Side-chain swaps in a nanobody against ribosomal protein bS16

The nanobody covered a mixed surface on bS16, a protein of the bacterial small ribosomal subunit. Aromatic and aliphatic side chains from strands, loops and a helical region lay among positively charged arginines and lysines.

Target sequence: MIKIRLSRHGMKKKPFYQIIIANVRSSRNGKFIERVGFFNPFAKKNEEKIRISTKRIQYWLEKGAKKTNRIKNLLIQFKKISSNNIKI

Starting nanobody: QVQLQESGGGLVQPGGSLRLSCAASGDVASIFGVGWYRQSPGKQRELVATIMDDGDTDHVYSVKGRFTISRENAKNAWYLQMNSLKPEDTGVYYCHAAFMLRPGSWGQGTQVTVSS

Predicted complex (target, then binder):
């Protein structure tokens, strides 16, 4: 089963997430199929808070990838600020 | 809307302890994470510790082992336990509620003074 999920990134002592496509069974090793963006919940005023490759997310959704609850919520909010960029 | 109120600051000697509290009201269920920040005199506000909605915590190196962030779900409250306080820990401490893509909410701040 393929999922779109948030994955904690790096050694910084600040939450930062990659948006990844991963097989559920391979999450123990940190392996993922594709990185399709990032989400920085504590972004400063001069930092980019979110970046999403909408075409890549659409491709994987069409291939039957499942969204985690965090991803569902994130994409709903992203669609509101982007008006016409993503099919959920 | 979320409103945050900090409490628990004060004057303490080096080596002492304080416990800061951050009480939230309003749309608390939408909070994705909470951070404690501090602003020392003449410096920019800096992140000190975070706790995410899944319970993951992080602390900056300068406070690791001395400060502990925690949450009490029943009270919609977050805490910063500060032990082994040093003069360089002096500053105004702010609670910050992060939402996913909406602007976060700040408390009013509470003063912590560590003085020999």

Residues are numbered sequentially along each chain, not by an antibody scheme. All structures and outcomes here were predicted by a model, and none was tested experimentally.

At the start, the binder's CDR3 lay against target Phe39, Leu74 and their neighbors, while CDR2 covered target Pro15 and Phe42 and paired aspartates with target Arg8 and Arg70. Each design was made from, and compared with, the best so far, called the incumbent. Swaps always name binder residues.

The first design was Gly35→Arg/Thr50→Val. Gly35 in CDR1 grazed target Phe42, and Thr50 in CDR2 rested on target Pro15 and Phe42. The pair ranked far lower and was dropped. The model could not place the binder confidently; arginine may have been too bulky, but the swaps could not be judged separately.

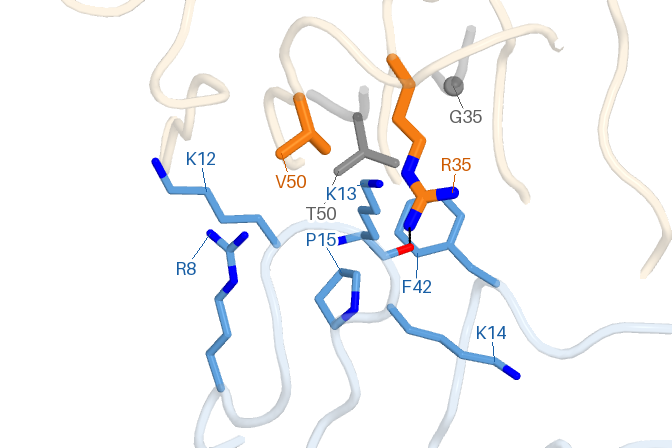
Gly35→Arg/Thr50→Val near target Pro15 and Phe42, with old side chains in gray, new ones in orange and target residues in blue. The close-ups each come from a single predicted structure, whose polar contacts are dashed; the text counts only contacts that most of the models share.

Phe32→Ala/Leu101→Ile changed residues from CDR1 and CDR3. Phe32 lay against target Tyr17, Phe39, Pro41 and Arg70. Leu101 contacted target Phe39, Lys49, Ile50, Leu74, Gln77 and Phe78, and its backbone hydrogen-bonded to Gln77. By the model, this design was far less likely to bind. No reliable pose emerged, perhaps because losing a ring and reshaping the leucine removed too much nonpolar contact.

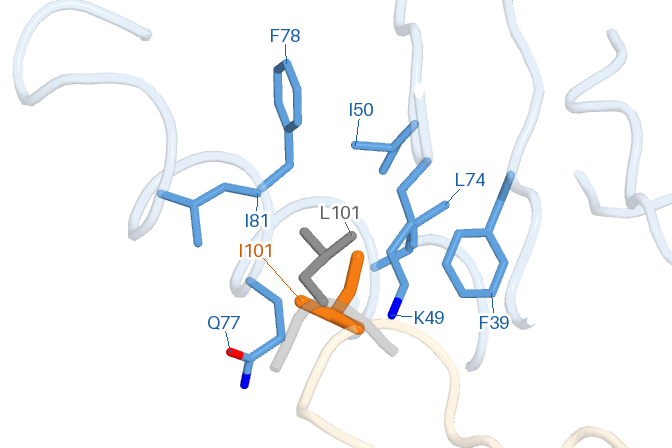
Leu101→Ile among target Phe39, Ile50, Leu74 and Phe78.

Asp54→Tyr/Leu101→Tyr replaced the same leucine along with a CDR2 aspartate that formed a salt bridge to target Arg70. The swaps were expected to hurt badly, and the starting design stayed. With the pose uncertain, lost charge pairing and crowding by the rings were both plausible causes.

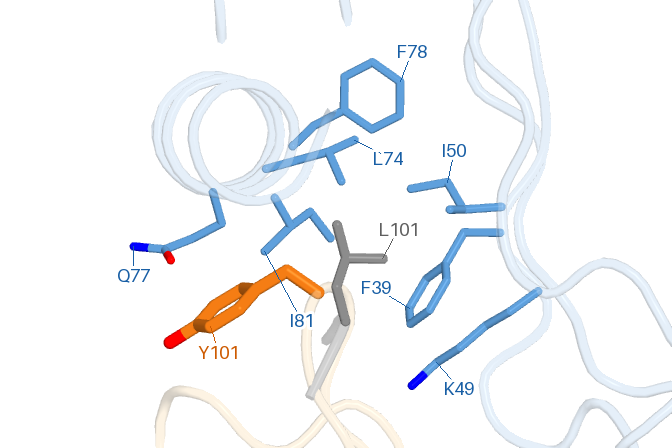
Leu101→Tyr beside target Phe39, Leu74 and Phe78.

Phe99→Asp/Met100→Val altered neighbors in CDR3. Phe99 only brushed target Lys49, while Met100 lay on target Phe39, Arg70, Asn73 and Leu74, with a backbone hydrogen bond to Lys49. This design ranked higher and became the incumbent. Asp99 now made the backbone bond to Lys49, and Val100 sat against target Phe39, Ile50, Leu74 and Gln77.

CDR1 adjusted too. Binder Phe32 left target Tyr17, Pro41 and Arg70 for Asn73, binder Asp27 paired with target Lys80, and binder Ser30 met target Gln77. A compact valine may have fitted the nonpolar patch better, and an acid may have suited the basic surroundings, but neither swap could be credited alone.

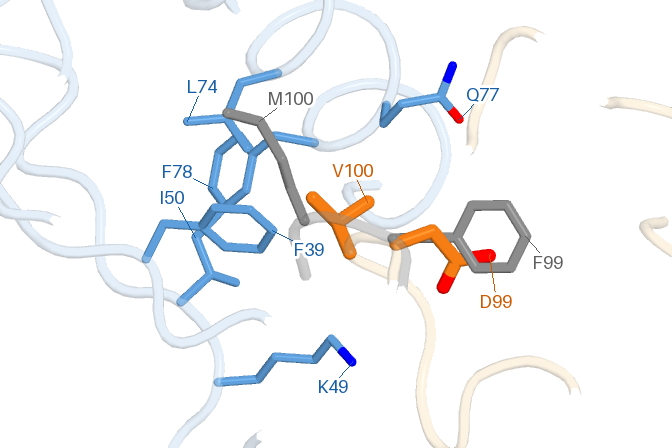
Phe99→Asp/Met100→Val near target Phe39, Lys49 and Leu74, with the old binder laid onto the new pose.

Gly35→Ser added a small side chain where glycine had skimmed target Phe42. It was expected to reduce affinity sharply, so glycine stayed. The model found no dependable pose. Together with the arginine result, this suggested that the position had little room or needed glycine's backbone freedom.

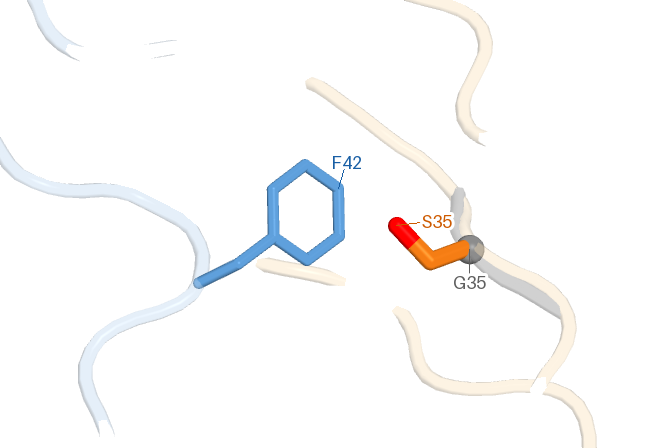
Gly35→Ser near target Phe42, with the variant laid onto the earlier design's pose.

Val100→Gln replaced the valine lying on target Phe39, Ile50, Leu74 and Gln77. The design ranked far below the incumbent and had no trustworthy pose. A polar amide probably suited this largely oily patch poorly, since burying it would sacrifice hydrogen bonds to water.

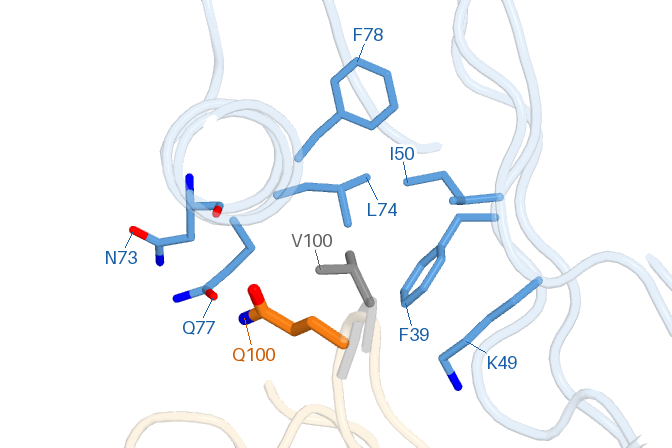
Val100→Gln among target Phe39, Ile50, Leu74 and Gln77.

Val34→Phe enlarged a CDR1 residue that hardly reached target Phe42. The model rated it less likely to bind, and valine remained. The ring gained no real contact, while binder Asp27, Ser30 and Val100 lost target Lys80, Gln77 and Ile50, respectively. The extra bulk may have disturbed the loop.

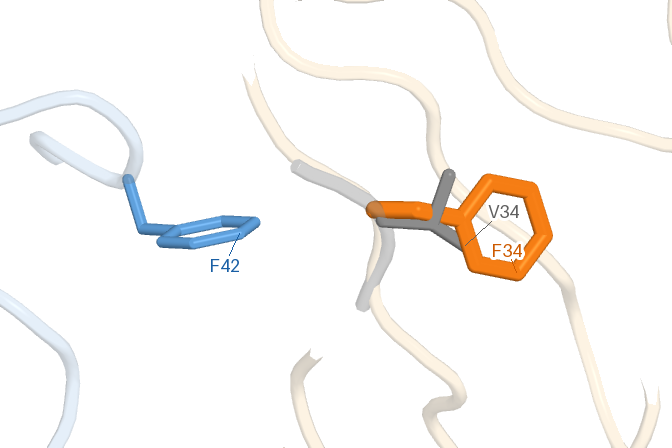
Val34→Phe near target Phe42.

Asp53→Glu lengthened a CDR2 acid that was salt-bridged to target Arg70. This swap was expected to enhance affinity and was carried forward. Glu53 kept the bridge, possibly with better geometry, and binder framework residue Leu47 came against target Lys14. The contacts lost with Val34→Phe disappeared here too, so their loss alone could not explain that earlier result.

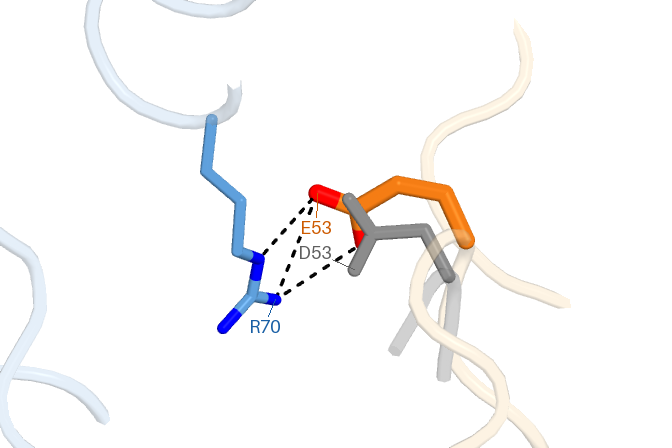
Asp53→Glu beside target Arg70.

Phe32→Tyr added a hydroxyl to the ring, which now rested on target Phe39, Asn73, Leu74 and Gln77. It ranked lower and was set aside. Tyrosine hydrogen-bonded to the backbone of target Arg70 and Leu74 but no longer packed against Asn73 or Gln77. The new bonds apparently did not repay the cost of accommodating a polar group.

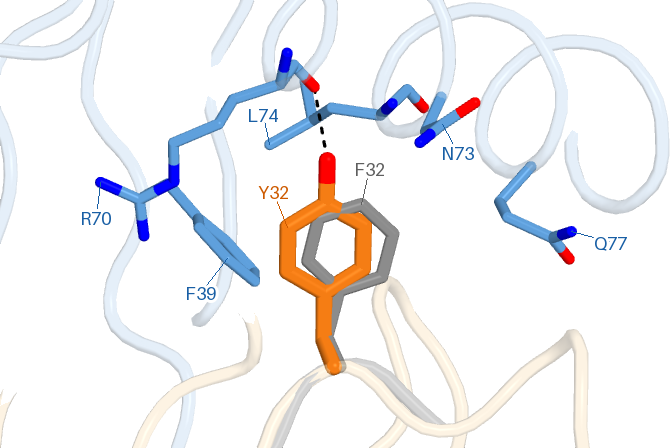
Phe32→Tyr near target Phe39, Arg70, Asn73 and Leu74.

Leu101→Val shortened a residue that by this stage lay against target Ile81 and Ser82. The design was more likely to bind, by the model, and took over as incumbent. Val101 contacted target Phe78 and Ile81, trading a polar partner for an aromatic one, which probably suited it better. The earlier isoleucine and tyrosine were poor comparisons, as each came with another swap and a different CDR3.

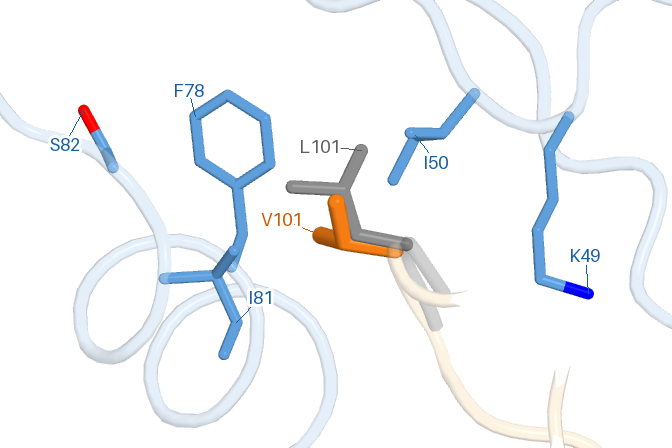
Leu101→Val near target Phe78, Ile81 and Ser82.

Ser30→Thr added a methyl group to a CDR1 residue in marginal contact with target Gln77. The ranking scarcely moved, and serine was retained. Threonine was just as peripheral, so the methyl seemed to have little to act on.

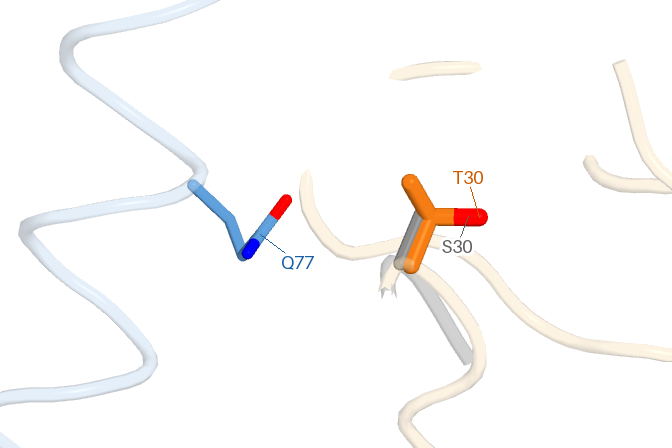
Ser30→Thr near target Gln77.

Gly33→Phe put a ring where CDR1 passed lightly over target Phe42. Predicted affinity fell steeply, and the swap was discarded. No confident pose was available to explain why, though the ring may have clashed or changed the loop's shape.

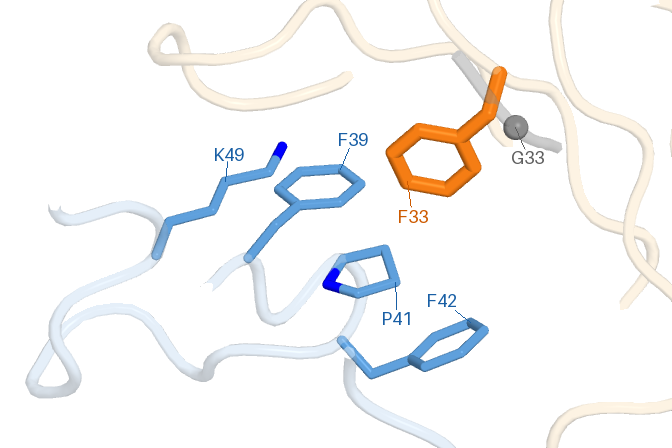
Gly33→Phe near target Phe39, Pro41 and Phe42.

Thr50→Phe/Arg102→His changed the threonine on target Pro15 and Phe42 and a CDR3 arginine leaning on target Ile81. The pair ranked far lower and was not kept. Phe50 added target Lys14 to its contacts and His102 made a backbone hydrogen bond to target Lys49, but the pose shifted. Either swap could have displaced the binder from a better fit.

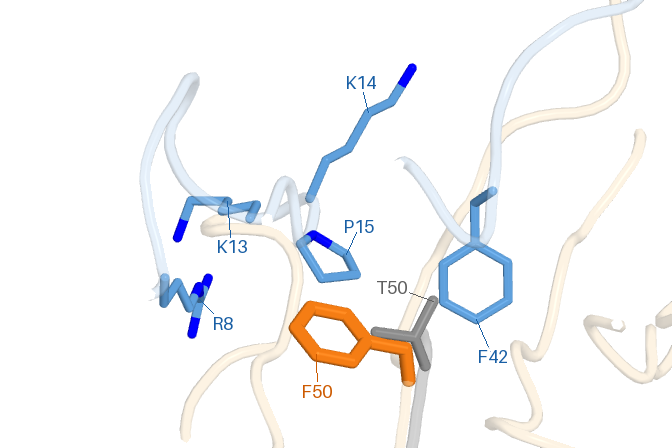
Thr50→Phe beside target Lys14, Pro15 and Phe42.

Asp58→Ile removed a CDR2 acid that paired with target Arg8 and touched target Lys13. It was expected neither to help nor to hurt, so the incumbent stood. Isoleucine lay against target Arg8, Lys14 and Pro15, and this packing may have offset the missing salt bridge.

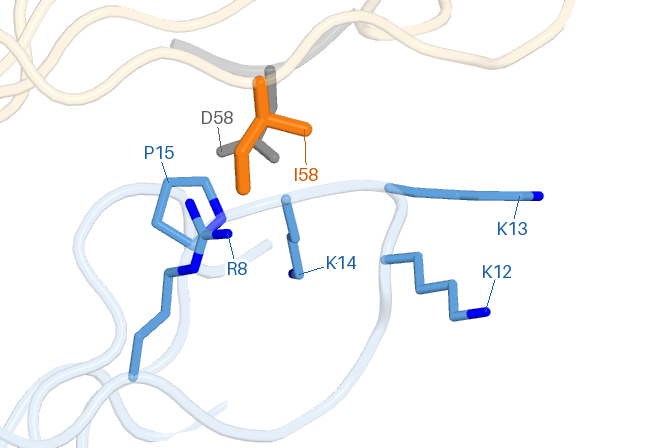
Asp58→Ile near target Arg8, Lys13, Lys14 and Pro15.

Thr50→Arg/Asp99→Ser replaced the threonine covering target Pro15 and Phe42 and the aspartate whose backbone bonded to target Lys49. The model judged binding far less likely, and both original residues stayed. The pose was unresolved. Both swaps made the binder more positive against a basic surface, and arginine added bulk, but the cause could not be isolated.

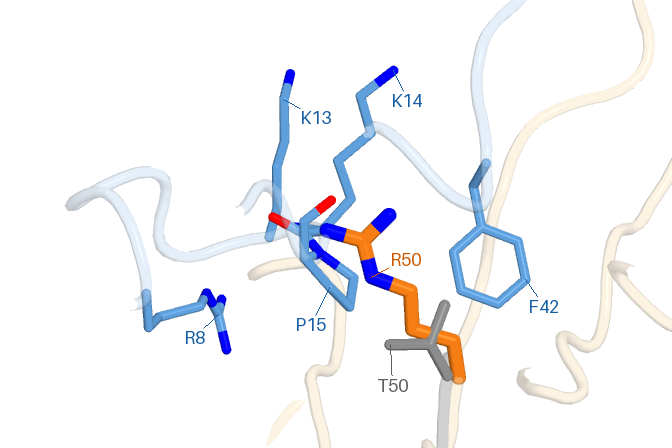
Thr50→Arg near target Arg8, Pro15 and Phe42, with the variant laid onto the earlier design's pose.

Ser30→Arg/Val34→Tyr enlarged residues that lightly touched target Gln77 and Phe42, respectively. This combination was expected to hurt greatly, and it gave no credible pose. The phenylalanine result had already suggested that binder position 34 disfavored rings, though the added positive charge may also have contributed.

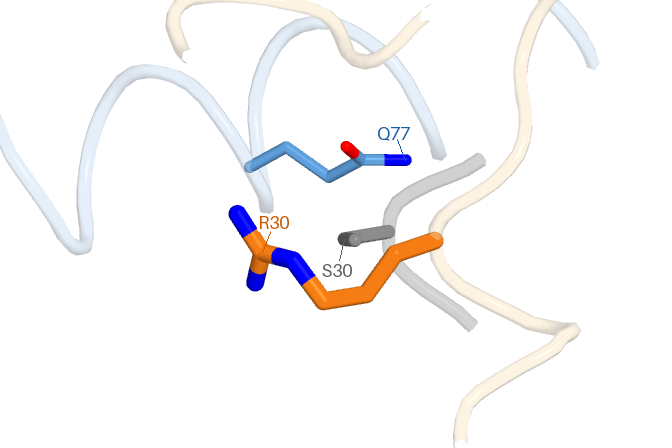
Ser30→Arg near target Gln77.

Asp58→Ser put a small polar residue in place of the acid beside target Arg8 and Lys13. It ranked about level with the incumbent, which was kept. Serine hydrogen-bonded to Arg8 and still touched Lys13. As with isoleucine, the salt bridge appeared dispensable, perhaps because binder Asp56 also paired with Arg8.

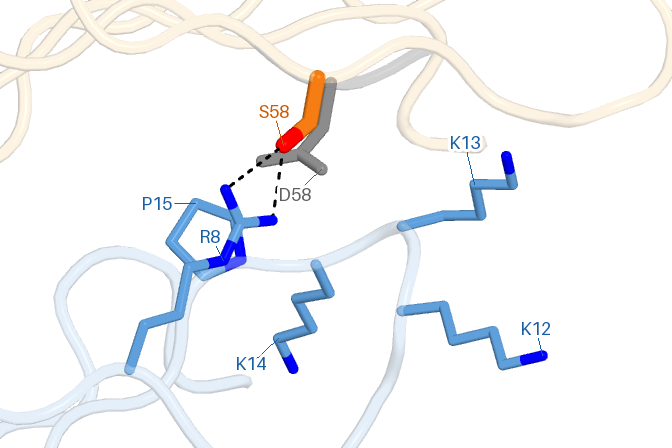
Asp58→Ser beside target Arg8 and Lys13.

Phe32→Gln exchanged the ring on target Phe39, Asn73 and Leu74 for an amide. The swap was expected to reduce affinity and was rejected. Glutamine kept Phe39 and hydrogen-bonded to Asn73, but it lost Leu74, and binder Glu53 lost its bridge to target Arg70. As with tyrosine, hydrogen bonding seemed a poor substitute for phenylalanine's packing.

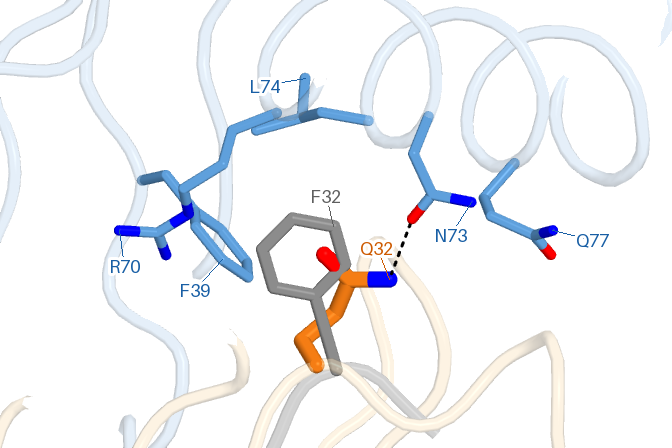
Phe32→Gln near target Phe39, Arg70, Asn73 and Leu74.

The best design overall carried Asp53→Glu/Phe99→Asp/Met100→Val/Leu101→Val. It ranked far higher than the start, and its interface was predicted with confidence.

Final nanobody: QVQLQESGGGLVQPGGSLRLSCAASGDVASIFGVGWYRQSPGKQRELVATIMEDGDTDHVYSVKGRFTISRENAKNAWYLQMNSLKPEDTGVYYCHAADVVRPGSWGQGTQVTVSS

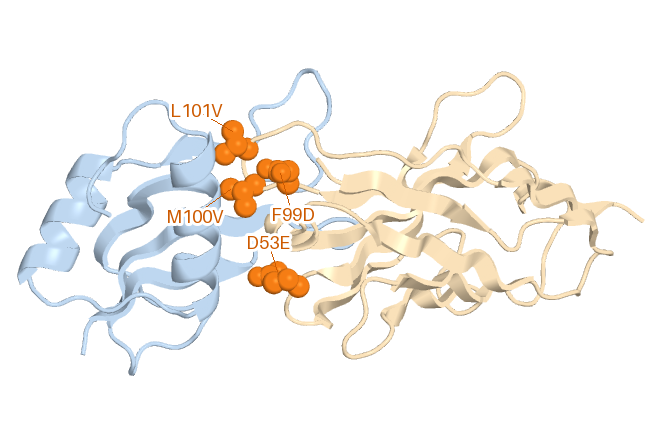
The final complex, with the target in pale blue, the binder in pale orange and side chains that differ from the start as orange spheres.

Against this target, the predictions favored nonpolar side chains on the patch formed by target Phe39, Leu74, Phe78 and Ile81: phenylalanine at binder position 32 and compact valines at 100 and 101. Binder Thr50, Met52, His96 and Ala98 covered target Phe42. Acids met the basic rim, with binder Glu53 and Asp54 on target Arg70 and binder Asp56 on target Arg8, while binder Asp99 held target Lys49 through a backbone hydrogen bond. Binder position 58 tolerated acidic, polar or nonpolar residues.

The predictions argued against polar groups at binder positions 32 and 100, rings at 34, and replacing the glycines at 33 and 35. Designs that introduced arginine or replaced binder Thr50 also ranked far lower, though always with a second swap that could have shared the blame.